# Fitting a minibinder to the helical surface of Csm2

The binder covers a mostly helical surface of the bacterial CRISPR system Cms protein Csm2. Proline, methionine, alanine and tyrosine side chains run along this surface, with lysines, arginines and asparagines beside them and a few loop residues at the margins.

Target sequence: MQIKKFWKDKDKKQIEPDLFSEKAEELAKKIDDEGKGDKKTNKPSQIRKFFDEVLRFDSMLKANPSDFDNMLPYIKMLNAKAAYAEGRGLISRGFREFISSSLNLVRDKDDFNAFAGLFEAFIGYYKFYRRSEGGGR

Starting minibinder, 88 residues: MSVEEELEKRSNEGLTPEDVENIKNFIKKLGSNSLEQAKEFAEYLKAFVKKNGGKLSDEEALDLGFGLLYLRKVDPKGFEEIIEELKQ

Folding the sequences together gives this model.
């Protein structure tokens, strides 16, 4: 699923109104559907590994905001990690596209924080959809 | 040593036979020179990280090298942005 923007008005710090709600839920439904054909695809533990990395970067940026430019190459490496996971069948194309398109929008720490927020909202919806399958891995 | 054998040695001991097969199939999708190209990226990444005061293991670097090769195919813009950042 392609993410097109985070902001309604970035100068005013106004997040796109549906980003943490309808968009996050739409993403969760798509990723759950893409994983239904193979129990190893989009496992919650695999998705959690990516989220944990995003949280680690977000925490580091909150502690030291001036580090963004030094951290950016490592932040963008998440895109390569997602590509490797997709090629191995561990994540779906839609999840890799979520990571790739979101990282392509990140230009500063505020963009990254918006991405972390979207990912957190997605995780909340995804846990409910995946748990309802009765045998999620 | 073949590409498959090299990756199996570099893989975590916890990999199932199915995980190993998925990695082999992935490498085949990348093409005939994929190991050599991934190793070239891996060496560049290790040098970049070392220059910036960090350390990247051989295994992590090779995994990222394969990731970059696949990313170049499926997200050329994202690939180019990573390469641009590594040049700075």
């Amino acid at each position: 699923m392609q993410i097109k923007k985070f902001w309604k008005d970035k100068d005013k710090k106004q997040i796109e109104p549906d980003l943490f709600s309808e968009k996050a839920e739409e993403l969760a439904k798509k990723i759950d559907d893409e994983g239904k054909g193979d129990k190893k695809t989009n496992k919650p533990s695999q998705i959690r590994k990516f989220f944990d990395e995003v949280l680690r970067f977000d925490s580091m940026l909150k502690a030291n905001p001036s580090d963004f430019d030094n951290m950016l190459p490592y932040i963008k490496m998440l895109n390569a990690k997602a590509a490797y996971a997709e090629g191995r069948g561990l994540i779906s194309r839609g999840f890799r596209e979520f990571i790739s398109s979101s990282l392509n929008l990140v230009r500063d720490k505020d963009d990254f924080n918006a991405f972390a927020g979207l990912f957190e909202a997605f995780i909340g919806y995804y846990k409910f959809y995946r748990r309802s399958e009765g045998g999620g891995r | 040593m073949s590409v498959e054998e090299e990756l199996e040695k570099r893989s975590n001991e916890g990999l199932t036979p199915e995980d190993v097969e998925n990695i082999k199939n992935f490498i085949k999708k990348l093409g005939s020179n994929s190991l050599e190209q991934a190793k070239e990226f891996a060496e560049y990444l290790k040098a970049f990280v070392k220059k910036n005061g960090g350390k990247l293991s051989d295994e992590e670097a090779l995994d990222l090298g394969f990731g970059l090769l696949y990313l170049r195919k499926v997200d050329p813009k994202g690939f180019e942005e990573i390469i641009e950042e590594l040049k700075q």

In the starting design, binder helix 4 lies along the target from M77 to G87. Helix 2 meets target K40, Y84, G87 and R88, while helices 3 and 5 cover the region from target P73 to M77. Each variant adds one mutation to the best design so far and is compared with it. All structures and outcomes here are computed predictions rather than measurements, and real binding may differ.

## Helices 2 and 3 against the target

The mutation I23N replaces a helix 2 isoleucine that rests against target R88. The variant underperforms the starting design in silico. Asparagine only grazes R88, probably because a polar amide is a poorer partner than a hydrocarbon for the arginine's stem. Although arginine is charged at its tip, the carbons leading there offer a nonpolar surface.

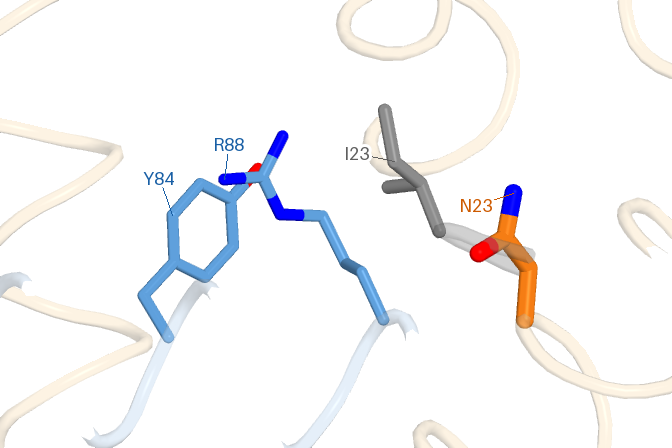
I23N beside target Y84 and R88, with the old side chain in gray, the new one in orange and target residues in blue. Throughout, dashed lines are the polar contacts of just the one model drawn; the discussion ignores those that don't recur across predictions.

One turn along the helix, binder F26 lies against target Y84, G87 and R88, and F26Q exchanges its ring for an amide. The modelled interface deteriorates sharply, and the binder can no longer be placed reliably on the target. Glycine leaves the target backbone exposed beside the tyrosine, and this patch appears to need a hydrophobic cover.

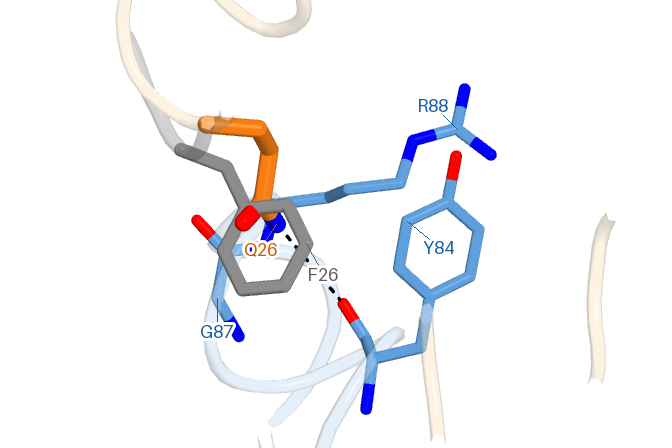
F26Q with target Y84, G87 and R88.

On helix 3, L45W puts tryptophan in place of a leucine that touches target M77. This variant underperforms in silico. Tryptophan still reaches M77, and binder N52 now meets target Y74, but binder F26, L68 and E85 lose contact with target R88, A80 and P73, respectively. Such scattered losses suggest that the bulky ring changes how the binder sits.

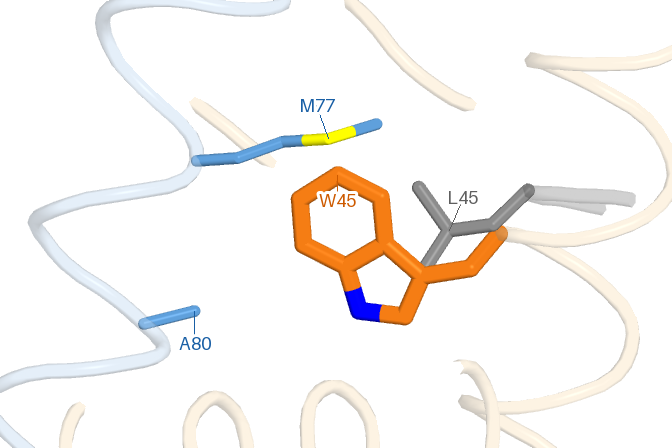
L45W near target M77 and A80.

## Around target P73

Binder E85, on helix 5, sits against target P73, and E85A trims it to a methyl group. The modelled interface improves greatly. Alanine keeps the proline contact, and binder L68 gains one with target M77. A likely explanation is that proline offers no charged partner to repay the cost of stripping water from a carboxylate, whereas alanine carries no such cost. E85A is carried forward in the best design so far.

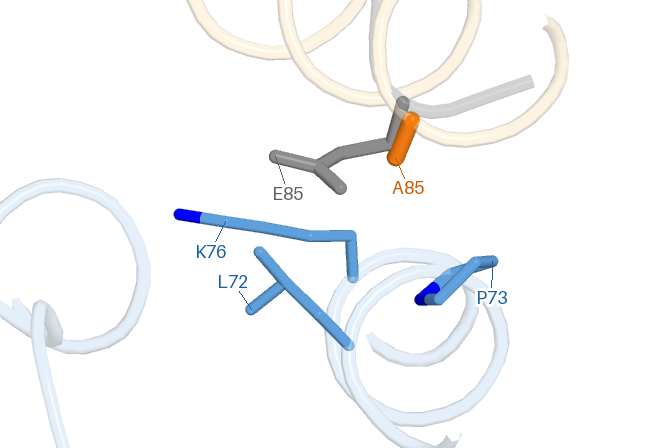
E85A alongside target L72, P73 and K76.

From helix 3, binder F48 contacts target P73 and Y74. With the mutation F48I, the design underperforms in silico. Isoleucine makes no lasting contact with the target, and binder L68 parts from target M77, although binder L86 picks up target P73 and M77. Aromatic faces fit well against proline and tyrosine rings, and the shorter, branched side chain probably cannot span the gap.

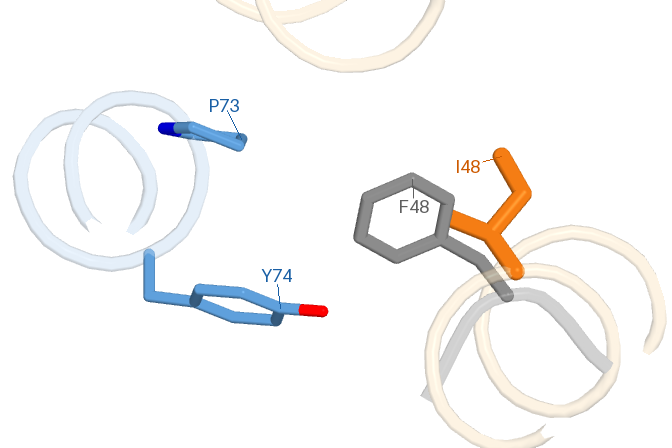
F48I with target P73 and Y74.

## The polar rim and the neighbouring core

Binder D75, in the loop between helices 4 and 5, forms a hydrogen bond with target N79. D75M substitutes a flexible, nonpolar side chain, and the modelled interface deteriorates. Methionine lies against target S100 without replacing the hydrogen bond, and binder L68 loses target M77. This polar patch seems better served by a good hydrogen bond acceptor than by extra hydrophobic surface.

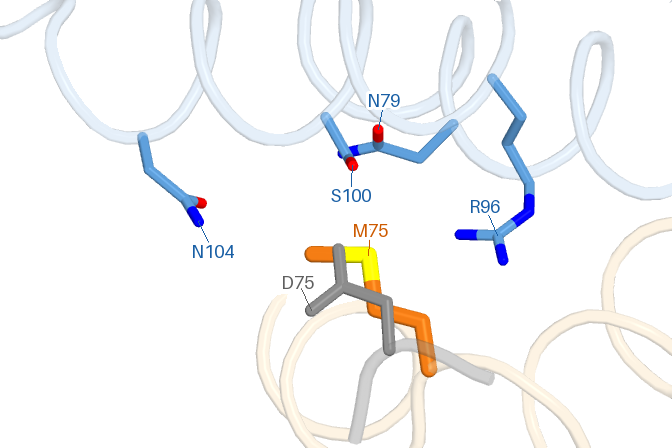
D75M among target N79, R96, S100 and N104.

N22W enlarges a helix 2 asparagine that only brushes target K40 and R88. In silico, the variant underperforms by a wide margin. Tryptophan settles against target G87 and R88, while binder F26 loses target Y84. The new ring may compete for the surface that F26 already covers, so that an added contact disturbs a more useful one.

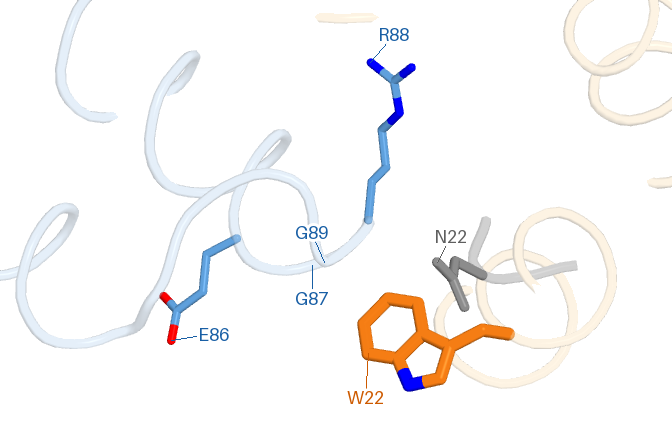
N22W near target E86, G87, R88 and G89, with the old binder laid onto the new pose.

On helix 5, binder K77 holds its positive charge close to that of target R107, and K77N makes the position neutral. The modelled interface is essentially unchanged, so the mutation is not kept. Asparagine removes the pairing of like charges but finds no consistent partner. Perhaps the flexible lysine is well enough screened by water that the repulsion costs little.

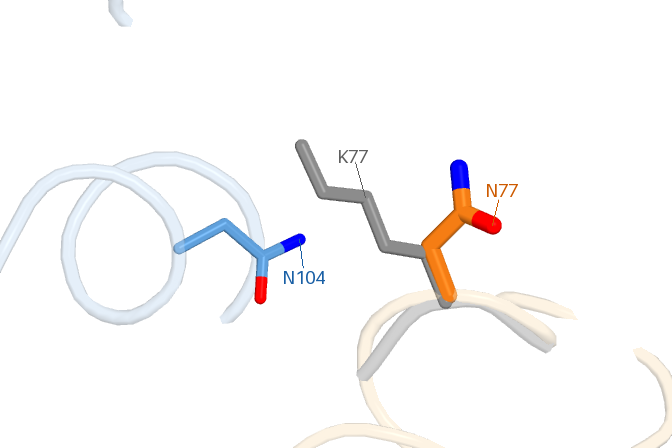
K77N shown with target N104.

Binder L68 projects from helix 4 onto target M77 and A80. The L68F variant, which puts an aromatic ring there, underperforms in silico. Phenylalanine retains A80, but both it and binder I82 are now out of contact with M77, and a gained contact between binder V49 and target Y74 does not compensate. A broad, flat ring probably fits this space less well than a branched leucine.

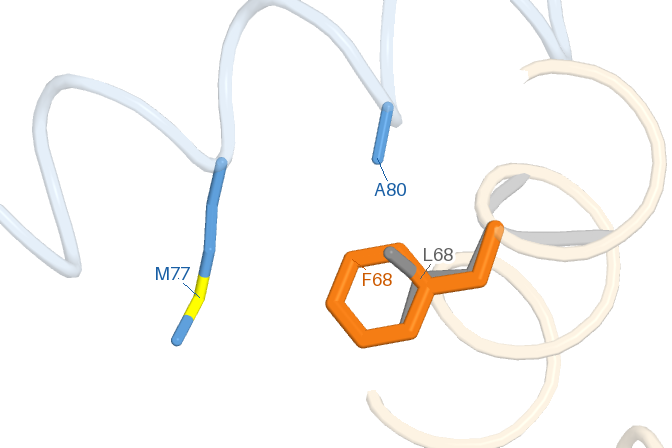
L68F against target M77 and A80.

G78N adds a side chain where a helix 5 glycine lies just within reach of target N79 and N104. The modelled interface deteriorates. The new asparagine touches N79 and forms a hydrogen bond with it, but binder D75 loses its own bond to that residue. The mutation appears to trade an existing interaction for a less favorable one.

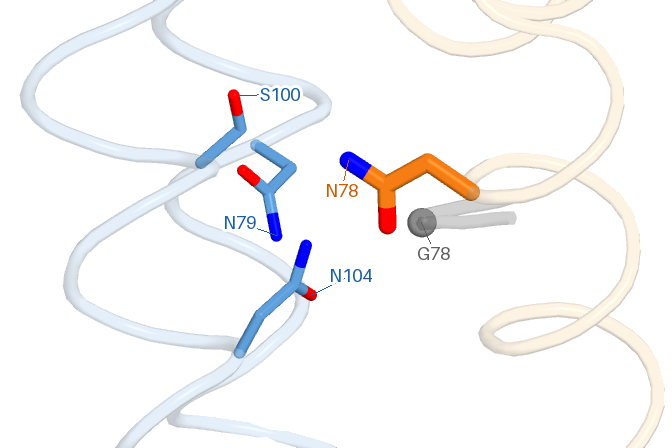
G78N with target N79, S100 and N104.

## The target helix from M77 to R88

Binder Y70, on helix 4, covers target A83, E86 and G87, and Y70F removes only its hydroxyl group. The result underperforms in silico. The ring keeps the same partners, while binder L68 and I82 both lose target M77. The local contacts do not explain the result, though the distant losses may reflect a small change in seating.

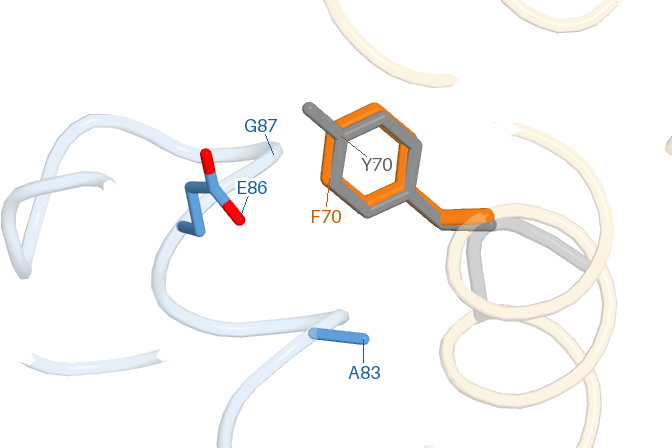
Y70F beside target A83, E86 and G87.

Y70D replaces the same tyrosine, over target A83, E86 and G87, with a short acidic side chain. Here the modelled interface deteriorates severely, and the prediction gives no dependable arrangement of the complex. Aspartate would leave the small alanine and glycine uncovered and bring a negative charge near E86, and either effect could contribute.

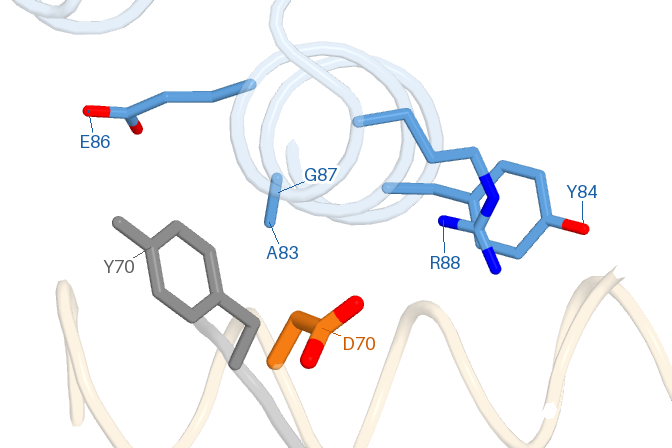
Y70D with target A83, Y84, E86, G87 and R88.

Nearer the start of helix 4, binder D63 both touches target Y84 and forms a hydrogen bond with it. The D63V variant underperforms the best design so far in silico. Valine still meets the tyrosine, but its side chain cannot accept a hydrogen bond. Since no other contacts change, the missing bond is the likeliest cause.

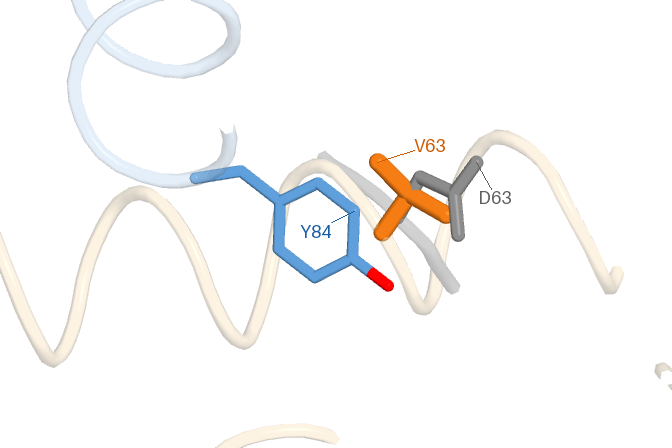
D63V next to target Y84.

F26E introduces a carboxylate where the helix 2 phenylalanine meets target Y84, G87 and R88. The variant underperforms heavily in silico. Glutamate only skims G87, and the binder shifts. Binder L15 and D19 come to rest against target K40, with D19 also near the like charge of target D38. Meanwhile, binder E18 loses its salt bridge to target K40, binder F48 leaves target P73, and binder D63 loses its hydrogen bond to target Y84. As with glutamine, the loss of hydrophobic cover is the probable cause, and the nearby arginine does not rescue an acidic residue.

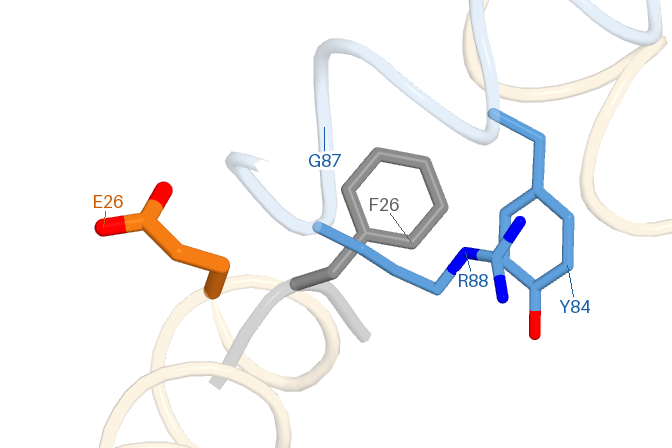
F26E near target Y84, G87 and R88.

L68H places histidine at the helix 4 position that contacts target M77 and A80. The modelled interface deteriorates markedly. Histidine keeps only A80, and binder L45 and I82 also lose M77. Both rings tried here disturb the cluster around the methionine, and histidine may fare worse than phenylalanine because it also brings polar nitrogens into a nonpolar space.

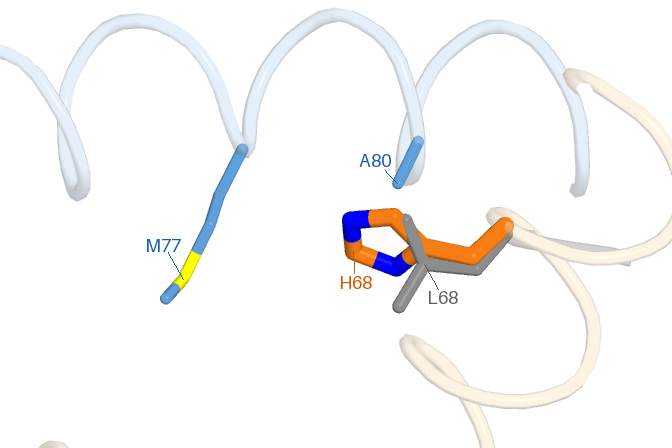
L68H with target M77 and A80.

One turn away, binder L64 nestles against target M77 and K81. Enlarging it through L64F gives a variant that underperforms drastically in silico. The binder's placement becomes uncertain, so there are no new contacts to interpret. Phenylalanine is also hydrophobic, which makes crowding a plausible explanation.

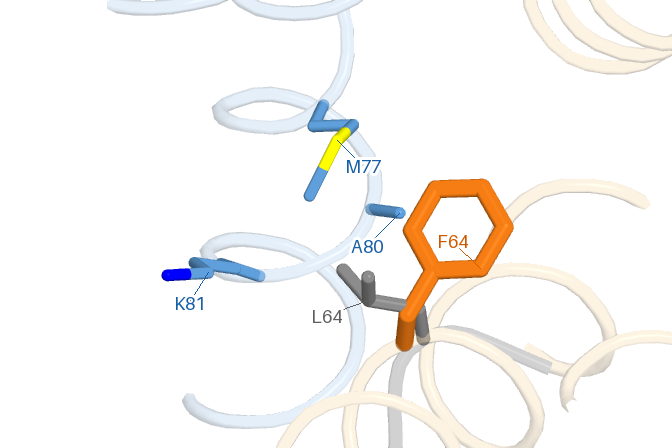
L64F among target M77, A80 and K81.

## The flanks at target Y84 and P73

F26L exchanges the helix 2 ring that touches target Y84, G87 and R88 for a smaller aliphatic side chain. This variant outperforms the best design so far in silico. Leucine keeps Y84 and G87 but gives up R88, and binder I23 also draws away from that arginine. Taken with the glutamine and glutamate variants, this suggests that the site needs hydrophobicity but not an aromatic ring. The contacts alone do not show why leucine is preferred. F26L is carried forward with E85A.

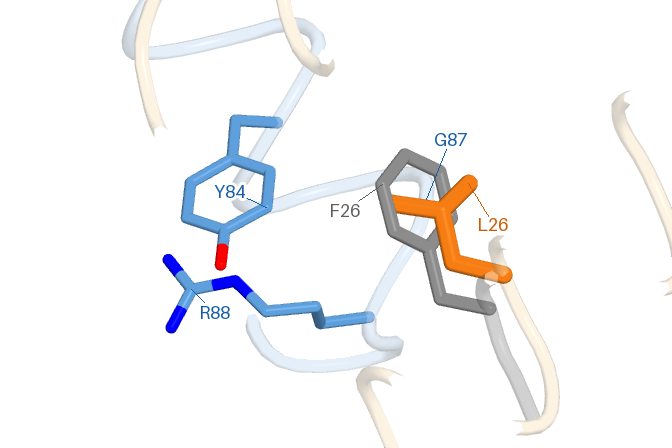
F26L beside target Y84, G87 and R88.

In this background, binder I23 makes only glancing contact with target Y84 and R88, and I23L moves the branch point of its side chain. The variant performs about equally in silico and is not retained. Leucine lies more fully against Y84, to no evident benefit. Given the earlier asparagine result, nonpolar character may matter more here than exact shape.

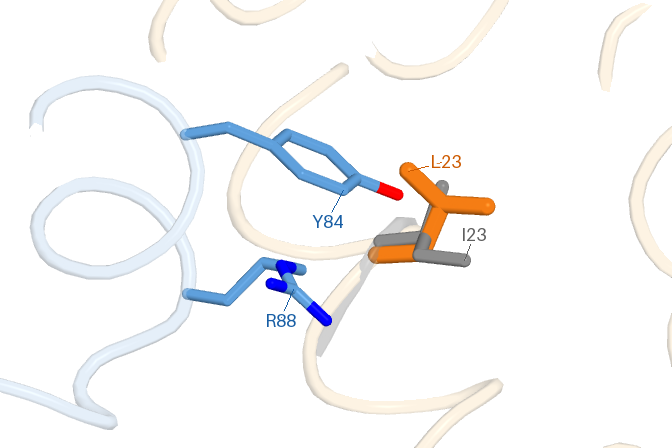
I23L with target Y84 and R88.

A85V enlarges the helix 5 alanine that touches target P73. The modelled interface neither improves nor deteriorates appreciably, and alanine stays. Valine reaches target L72 and K76 as well as P73, but binder E81 no longer lies closely against K76. The gain and loss may cancel, leaving either small nonpolar residue acceptable.

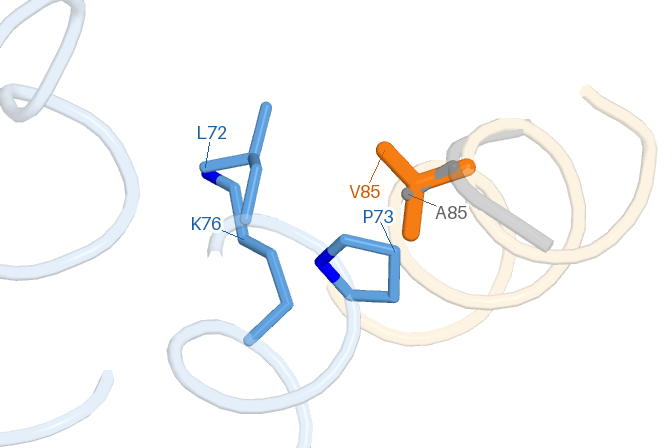
A85V near target L72, P73 and K76.

## What this surface of Csm2 wants from a binder

The best design overall carries F26L and E85A. It far outperforms the starting design in silico, and its interface is predicted with confidence.

Final sequence: MSVEEELEKRSNEGLTPEDVENIKNLIKKLGSNSLEQAKEFAEYLKAFVKKNGGKLSDEEALDLGFGLLYLRKVDPKGFEEIIEALKQ

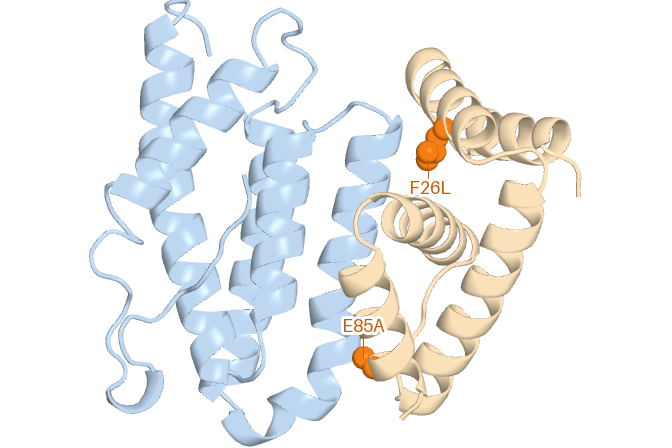
The whole final complex, with the target in pale blue, the binder in pale orange and the side chains changed by F26L and E85A as orange spheres.

The predictions favor a closely fitted aliphatic core around target M77 and A80, built from binder L45, L64 and L68 with I82 alongside. Every ring tried in place of those leucines underperforms in silico. Near target Y84 and G87, binder position 26 is best kept hydrophobic, with leucine ahead of phenylalanine, and position 70 favors tyrosine over phenylalanine and especially over aspartate. At target P73, the preferred partners are the aromatic binder F48 and a small nonpolar residue, alanine or valine, at position 85.

Around this core, the predictions favor keeping binder D63 and D75, which form hydrogen bonds with target Y84 and N79, respectively. There is some freedom at binder position 23, which accepts isoleucine or leucine, and at position 77, which accepts lysine or asparagine.

The modelled results argue against polar or charged side chains at binder positions 23, 26, 68 and 85, and against additions such as W22 or N78 that gain a contact at a neighbour's expense. On this surface, better predicted binding goes with matching the size and polarity of each side chain to its site.